# Nanobody design against a Spo0A homolog

The target is a stage 0 sporulation protein A homolog from Catonella, possibly a single domain of it. The site combines loops, strand residues and hydrophobic helix surfaces, with charged side chains among them.

Target sequence: MKILHLEDSASKHSEIRSVLLSCGINSDDIVWVTNLTDGIDKIKEAAEKGEHFDLAITDMYYPVEPGGYEEKDTGDKFVEFVKSEGLKLPVIICSSVNIKDGSVLDCVWFSPLSNWEMELRALVEELK

Starting nanobody: EVQLVESGGGLVQAGGSLRLSCVASGIRIRLFPIAWYRQPPGNERDWVATIRLRSTTYADSVKGRFTVSRDNAKNTLYLQMNSLEPEDTATYYCWDNWGEIWGQGTLVTVSS

This is the structural model for those sequences.
């Protein structure tokens, strides 16, 4: 199961990656990008090779461009890109802000006030 | 090309039950949120229920009476409607929230 993870925080990525590994996901199948442009490029690179991602996990706030500032709606731009390209790519929003988006696979609130690790694990195990 | 085709509508007496089907093609309904809406005669479409990978949510007006389920092998969503009331009279639609695609609808008439 090949997963694209759009997240600019290395510590947040590491925590989410640990959950994915605990589900039996191979480390080589987890592709991490820190901005929207690189995420889009990874999707296009996979398509050129006749490959695809099985899941995308995106934060909401992260840079559009490499080295840019975080923007509050970058995750929404990623979702709109996937939709506009007609991709049947399930998307999980995993954000420190409690996001509600009814069009994506699910939203996971990344907070010590939630059980986000169990929620994310359950979603990934259901997708396997 | 996503298609949603509803069926199972008809005339039923108040207190009765009816099961609607929504057959999908072009999308795996297990992986994307699918909803039931209804449009009473002369009114706007109202949200009824949404099914996701791990959860289902319902409008307050149908909780306890309506149940959504799916058959992944048939790529089919079901709406089981129990304890029907005349106010449940409507055209019922499937909605693919990701692709923004509506089905054609199926008419349910609940008589007193």
């Amino acid at each position: 199961m090949k997963i694209l993870h759009l997240e600019d925080s290395a510590s947040k990525h590491s925590e989410i990656r640990s959950v994915l590994l605990s589900c039996g996901i191979n480390s080589d199948d987890i592709v991490w990008v820190t901005n929207l442009t690189d995420g889009i490029d990874k999707i296009k690179e996979a398509a050129e090779k006749g490959e695809h991602f099985d899941l995308a996990i995106t934060d909401m706030y992260y840079p559009v461009e490499p080295g840019g500032y975080e923007e509050k709606d970058t995750g929404d731009k990623f979702v709109e890109f996937v939709k506009s390209e007609g991709l049947k790519l399930p998307v999980i929003i995993c954000s420190s802000v409690n996001i509600k988006d009814g069009s994506v696979l699910d939203c996971v609130w990344f907070s010590p006030l939630s059980n986000w690790e169990m929620e994310l694990r359950a979603l990934v195990e259901e997708l396997k | 090309e996503v298609q949603l085709v509803e069926s199972g509508g008809g005339l039923v007496q108040a207190g009765g039950s009816l099961r609607l089907s929504c057959v999908a093609s072009g999308i795996r309904i297990r992986l994307f949120p699918i909803a039931w809406y209804r449009q009473p005669p002369g009114n706007e479409r109202d949200w009824v229920a949404t099914i996701r990978l791990r959860s289902t949510t319902y409008a307050d007006s149908v909780k306890g009476r309506f149940t959504v389920s799916r058959d992944n092998a048939k790529n089919t969503l079901y709406l089981q409607m129990n304890s029907l009331e005349p106010e449940d009279t409507a055209t019922y639609y499937c909605w693919d929230n990701w692709g923004e695609i509506w089905g054609q609808g199926t008419l349910v008439t609940v008589s007193s």

Every structure and binding effect here is computed rather than measured, and reflects how a structure prediction model judges the interface. Numbering runs sequentially along each chain, without an antibody scheme. Each round makes replacements in the parent sequence, the best nanobody so far, and is compared with it.

## Round 1: R28N + R52K

Binder Arg28 has no steady partner, while Arg52 hydrogen-bonds to the target backbone at Gly102 and Val104. What happens with asparagine and lysine, respectively?

Prediction: The modelled interaction gets stronger, and both replacements enter the parent sequence. Lys52 bonds to the target backbone at Asp101 and Val104, while Asn28 finds no steady partner. Lysine may suit this loop better, though neither replacement is tested alone.

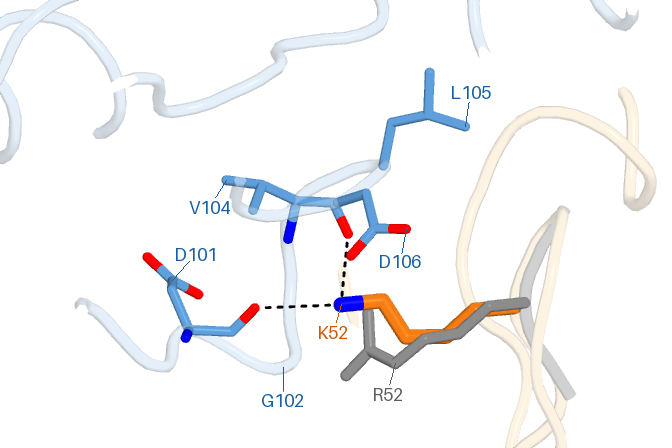
R52K near target Asp101, Gly102 and Val104, with the old side chain gray, the new one orange and target residues blue. In every panel, a dashed line is a polar contact in that particular model; only those that persist from model to model count as bonds in the text.

## Round 2: P33V

Binder Pro33 rests against target Ser103 and Val104. Can valine take its place?

Prediction: Valine is predicted to weaken binding greatly. It only grazes the loop, and binder Lys52 loses its bond to target Val104. Proline's rigid ring may hold this region in position.

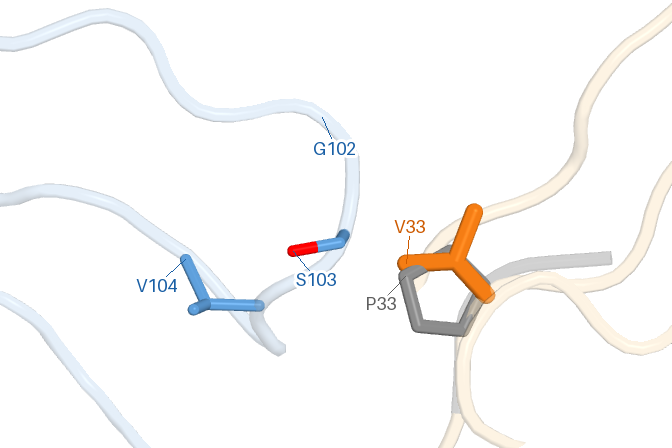
P33V beside target Gly102, Ser103 and Val104.

## Round 3: G26Q

Binder Gly26, in CDR1, just brushes target Lys88. Does glutamine make a difference?

Prediction: Modelled binding is essentially unchanged, and the parent sequence keeps glycine. Glutamine's contact is equally faint, suggesting a peripheral position.

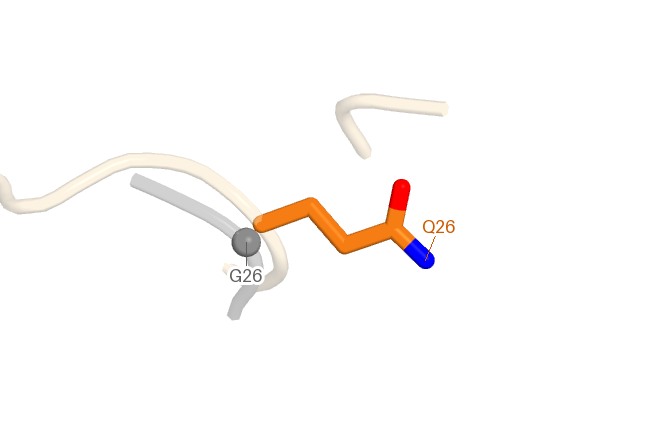
G26Q, with no target residue near enough to draw.

## Round 4: K52E + W98Y

Binder Lys52 bonds to the target backbone, and Trp98 in CDR3 covers target Val79, Val82, Lys83 and Val91. How do glutamate and tyrosine fare?

Prediction: This is expected to be a much weaker binder, with no reliable pose. Glutamate may be repelled by nearby aspartates, or tyrosine may cover too little surface.

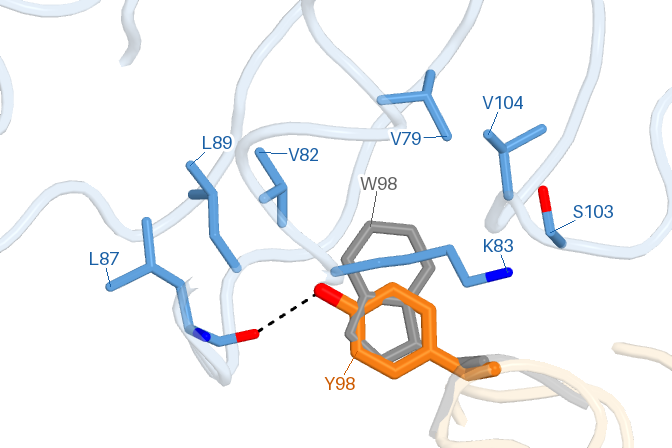
W98Y among target Val79, Val82, Lys83 and Leu87.

## Round 5: K52H + R54F

In CDR2, Lys52 bonds to target Asp101 and Val104, while Arg54 forms a salt bridge with target Asp106 and touches Ala122 and Leu123. What do histidine and phenylalanine do?

Prediction: The modelled interaction gets far weaker, and the nanobody cannot be confidently placed. Exchanging two flexible, positive side chains for rings may spoil both fit and charge pairing.

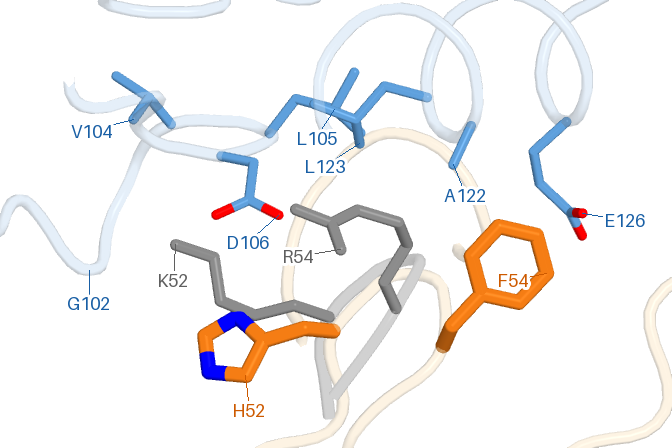
K52H + R54F laid onto the parent's pose, near target Val104, Asp106 and Leu123.

## Round 6: R30W + L31R

Binder Arg30 holds target Glu126 by a salt bridge and a backbone hydrogen bond, and binder Leu31 touches target Pro90. What if they become tryptophan and arginine?

Prediction: The pair is predicted to weaken binding sharply. Trp30 merely skims target Leu105, while Arg31 reaches target Pro90 and Leu127. These contacts apparently cannot make up for releasing Glu126.

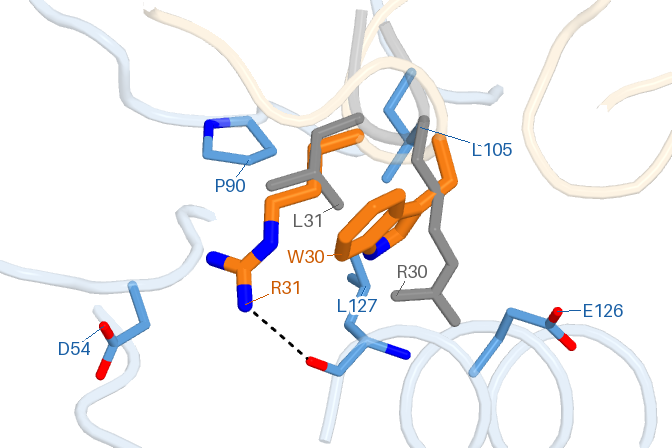
R30W + L31R near target Pro90, Leu105, Glu126 and Leu127.

## Round 7: R30Y + P33Y

Binder Arg30 pairs with target Glu126, and Pro33 meets target Ser103 and Val104. Could tyrosine serve at both positions?

Prediction: A far weaker binder is expected. No dependable pose emerges, so lost charge and crowding at the loop are only possible explanations.

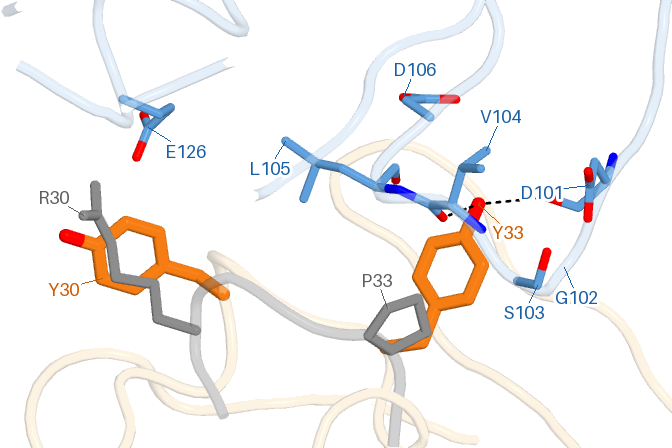
R30Y + P33Y with target Ser103, Val104 and Glu126.

## Round 8: F32D + K52R

Binder Phe32 lies across target Lys88, Leu89 and Pro90, and Lys52 bonds to target Asp101 and Val104. What follows from aspartate at 32 and a return to arginine at 52?

Prediction: Modelled binding weakens greatly. The pose shifts, leaving Asp32 without steady contact, although Arg52 still bonds to target Asp101. Since the starting design accommodates Arg52, losing the phenyl ring is the likelier cause.

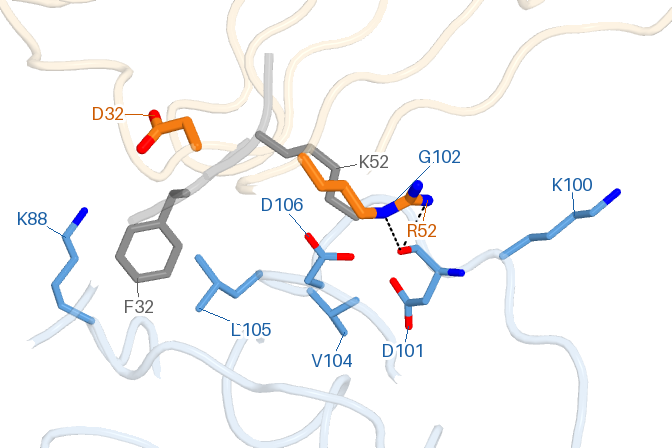
F32D + K52R with target Lys88, Asp101, Leu105 and Asp106.

## Round 9: R30F

What if the only change is phenylalanine for binder Arg30, the partner of target Glu126?

Prediction: The modelled interaction gets much weaker. Phe30 hardly reaches the glutamate and can supply neither the salt bridge nor the hydrogen bond. The same loss plausibly contributes in rounds 6 and 7.

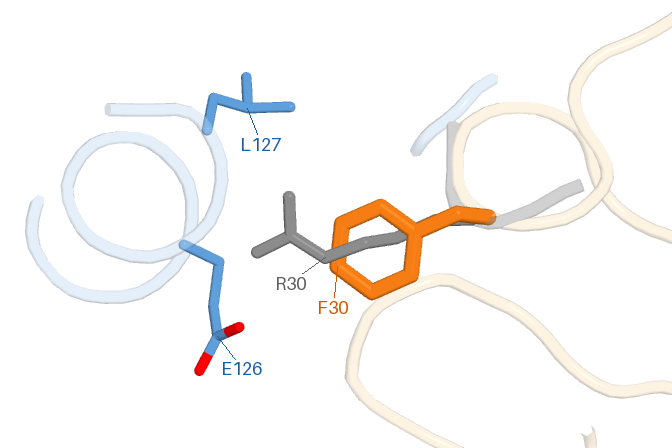
R30F beside target Glu126 and Leu127.

## Round 10: P33Q

Binder Pro33 sits against target Ser103 and Val104. How does a polar glutamine compare?

Prediction: Glutamine is predicted to weaken binding markedly. It hydrogen-bonds to the target backbone at Gly102 and Val104, but binder Lys52 loses its Val104 bond, as in round 2. Proline's shape seems to matter more than added hydrogen bonds.

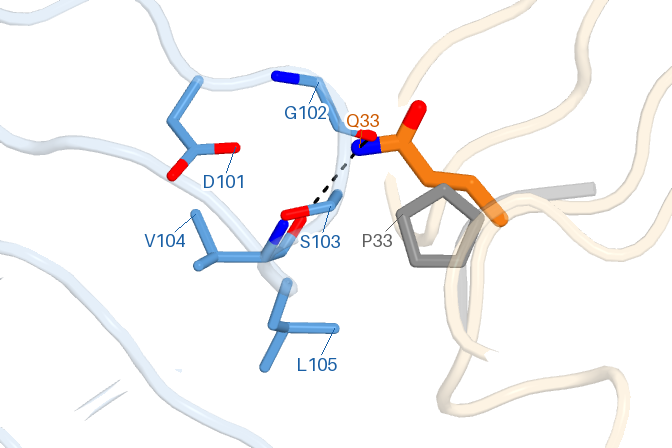
P33Q beside target Gly102, Ser103 and Val104.

## Round 11: L31I + F32M

Binder Leu31 and Phe32 both lean on target Pro90. Can isoleucine and methionine, also hydrophobic, stand in?

Prediction: The variant is expected to bind far more weakly, and its placement is uncertain. Shape may matter here beyond hydrophobicity, but either replacement could be responsible.

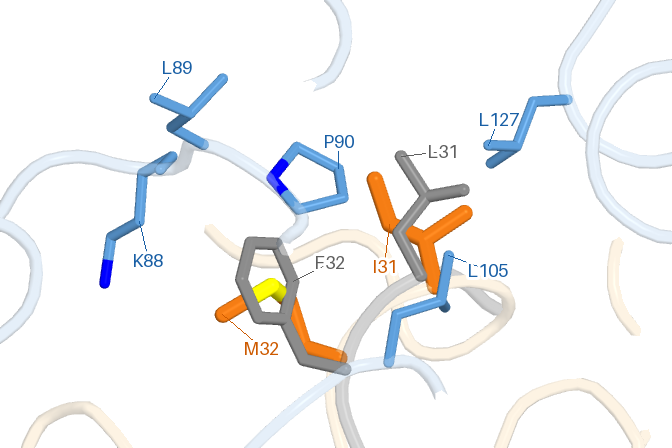
L31I + F32M near target Lys88, Leu89 and Pro90.

## Round 12: R54W

Binder Arg54 pairs with target Asp106 and lies along the target helix at Ala122 and Leu123. Does tryptophan suit this spot?

Prediction: Computed binding becomes much weaker. Trp54 touches target Leu123 and Glu126 but gives up Ala122 and the salt bridge. Its broad ring may fit the helix poorly.

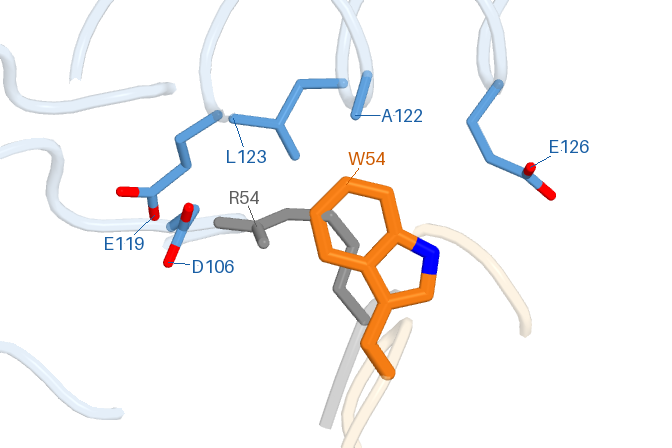
R54W near target Asp106, Ala122, Leu123 and Glu126.

## Round 13: R54L

How about leucine for binder Arg54, against the same target Asp106, Ala122 and Leu123?

Prediction: Leucine is predicted to strengthen binding and joins the parent sequence. It nestles against target Ala122, Leu123 and Glu126, while binder Lys52 takes over the Asp106 salt bridge. Compact hydrophobic packing with that charge still paired may outweigh the hydrogen bonds lost to target Val104 and Leu87.

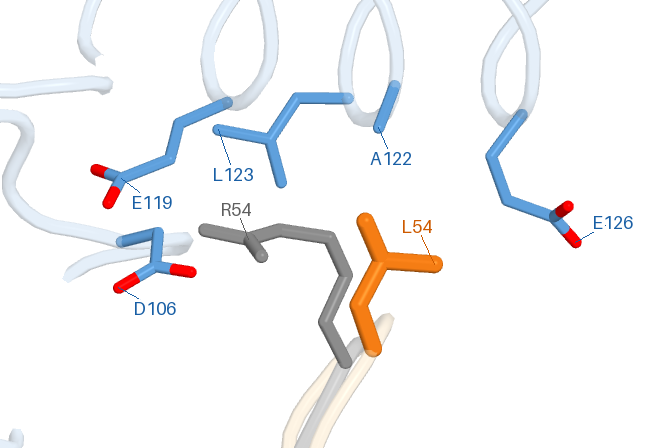
R54L near target Asp106, Ala122, Leu123 and Glu126.

## Round 14: L54F

Binder Leu54 now contacts target Ala122, Leu123 and Glu126. What does phenylalanine change?

Prediction: The modelled interaction gets far weaker. Phe54 touches the same residues, but binder Lys52 loses its salt bridge and Leu53 leaves target Leu127. As with tryptophan, an aromatic ring seems too bulky.

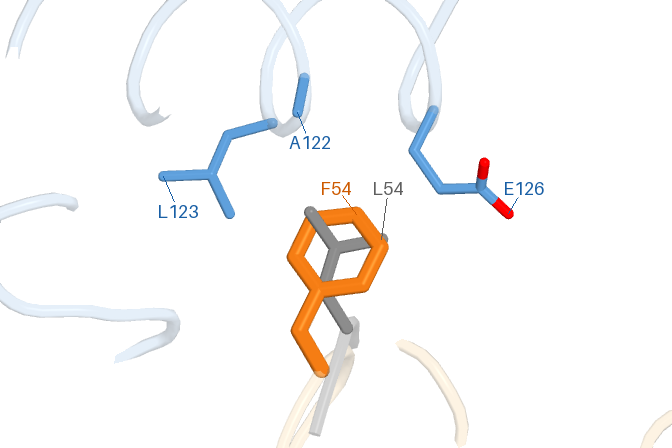
L54F against target Ala122, Leu123 and Glu126.

## Round 15: K52L

Binder Lys52 pairs with target Asp106. Would leucine suit this position?

Prediction: A much weaker binder is expected, without a trustworthy pose. Leucine offers neither charge nor a side-chain hydrogen bond, probably leaving this polar patch unsatisfied.

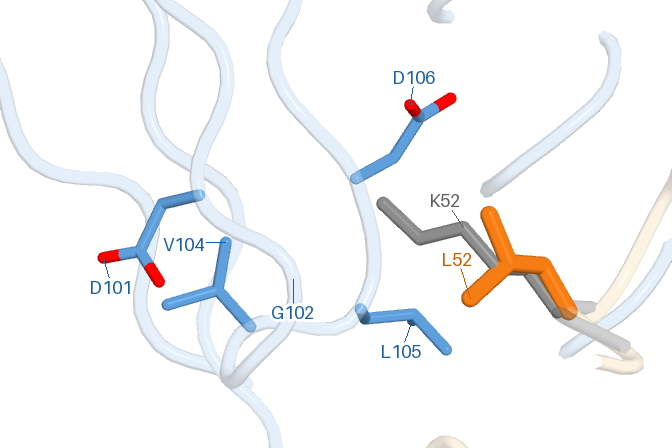
K52L near target Asp101, Val104 and Asp106.

## Round 16: F32S + L53Y

Binder Phe32 covers target Lys88 through Pro90, and Leu53 touches target Leu105, Glu126 and Leu127. What do serine and tyrosine bring?

Prediction: Together they are predicted to weaken binding greatly. The pose shifts as Tyr53 reaches target Pro90, Val91 and Ile92; Ser32 disengages, and both salt bridges break. Extensive contact at one residue apparently cannot offset disruption elsewhere.

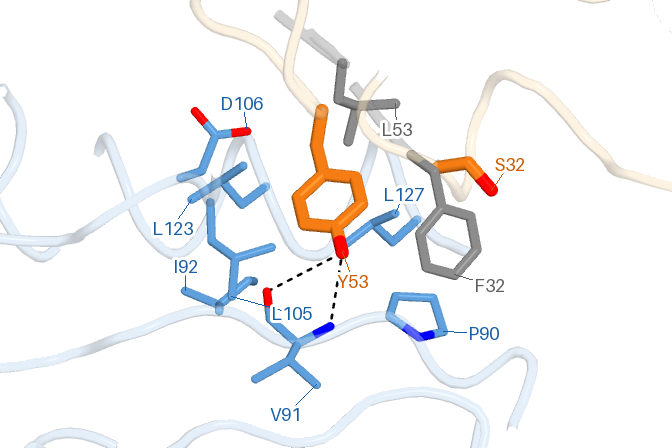
F32S + L53Y with target Pro90, Val91, Ile92 and Asp106.

## Round 17: F32S + L53V

Again binder Phe32 starts on target Pro90, and Leu53 on target Leu105 and Leu127. What if serine is paired with the smaller valine?

Prediction: Modelled binding is far weaker, and no convincing pose forms. Every variant lacking Phe32 fares poorly, which suggests the ring matters, though none isolates it.

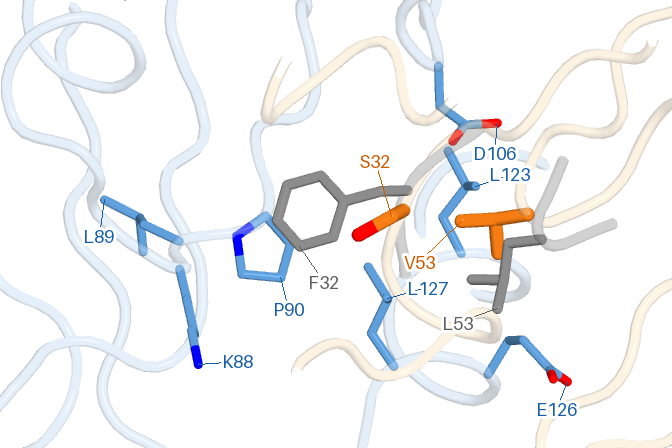
F32S + L53V with target Lys88, Pro90 and Leu127.

## Round 18: G99D

Binder Gly99, in CDR3, makes no lasting contact with the target. What does aspartate do here?

Prediction: The modelled interaction gets stronger, and Asp99 is carried forward. It forms a salt bridge with target Lys88, while binder Trp98 gains contact with target Ser103. The added charge pair probably explains the gain.

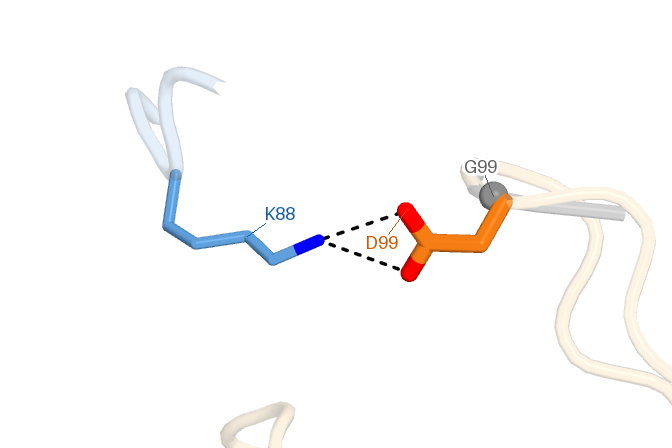
G99D beside target Lys88.

## Round 19: W98L + D99S

Binder Trp98 spans the patch around target Val79, Val82 and Val91, and Asp99 pairs with target Lys88. How do leucine and serine compare?

Prediction: This is expected to be a far weaker binder. Leu98 touches only target Lys83, Ser99 has no steady partner, and binder Asn97 lets go of target Gly102. Lost surface and lost charge may both contribute.

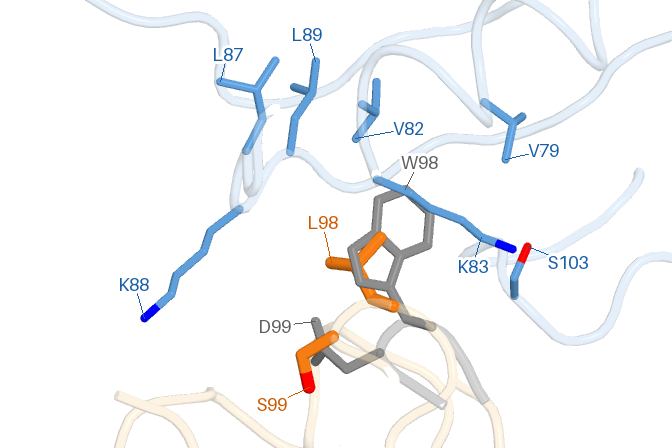
W98L + D99S near target Val79, Val82, Lys83 and Lys88.

## The final design: R28N + R52K + R54L + G99D

The best design comes from round 18. It has a confidently modelled interface and is predicted to bind far more strongly than the starting nanobody.

Final sequence: EVQLVESGGGLVQAGGSLRLSCVASGINIRLFPIAWYRQPPGNERDWVATIKLLSTTYADSVKGRFTVSRDNAKNTLYLQMNSLEPEDTATYYCWDNWDEIWGQGTLVTVSS

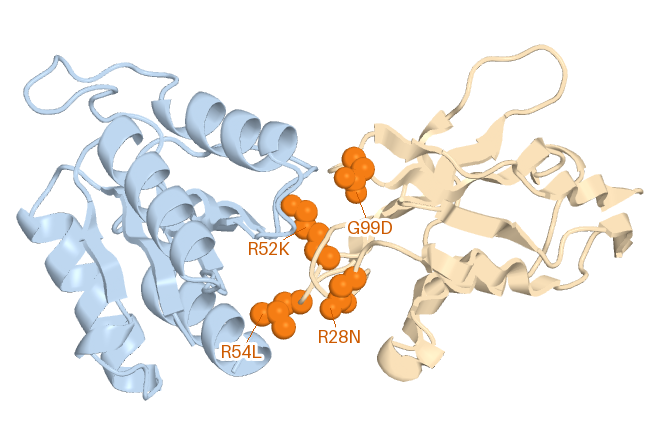
The final complex, with the target pale blue, the binder pale orange and side chains that differ from the start as orange spheres.

## What does this target want?

The predictions favor closely fitted hydrophobic side chains: Leu31 and Phe32 around target Pro90, Pro33 against target Ser103 and Val104, Leu53 and Leu54 along the helix bearing target Leu123, and Trp98 across the target's valine patch. Support for positions 31, 32, 53 and 98 comes only from contacts and paired replacements.

They also favor complementary charges, with binder Arg30, Lys52 and Asp99 meeting target Glu126, Asp106 and Lys88, respectively. Binder Asn97, never varied, adds a hydrogen bond to the target backbone.

The predictions argue against aromatic rings at binder positions 30 and 54, replacing Pro33, removing the positive charge at 52 and, less certainly, shrinking Phe32 or Trp98.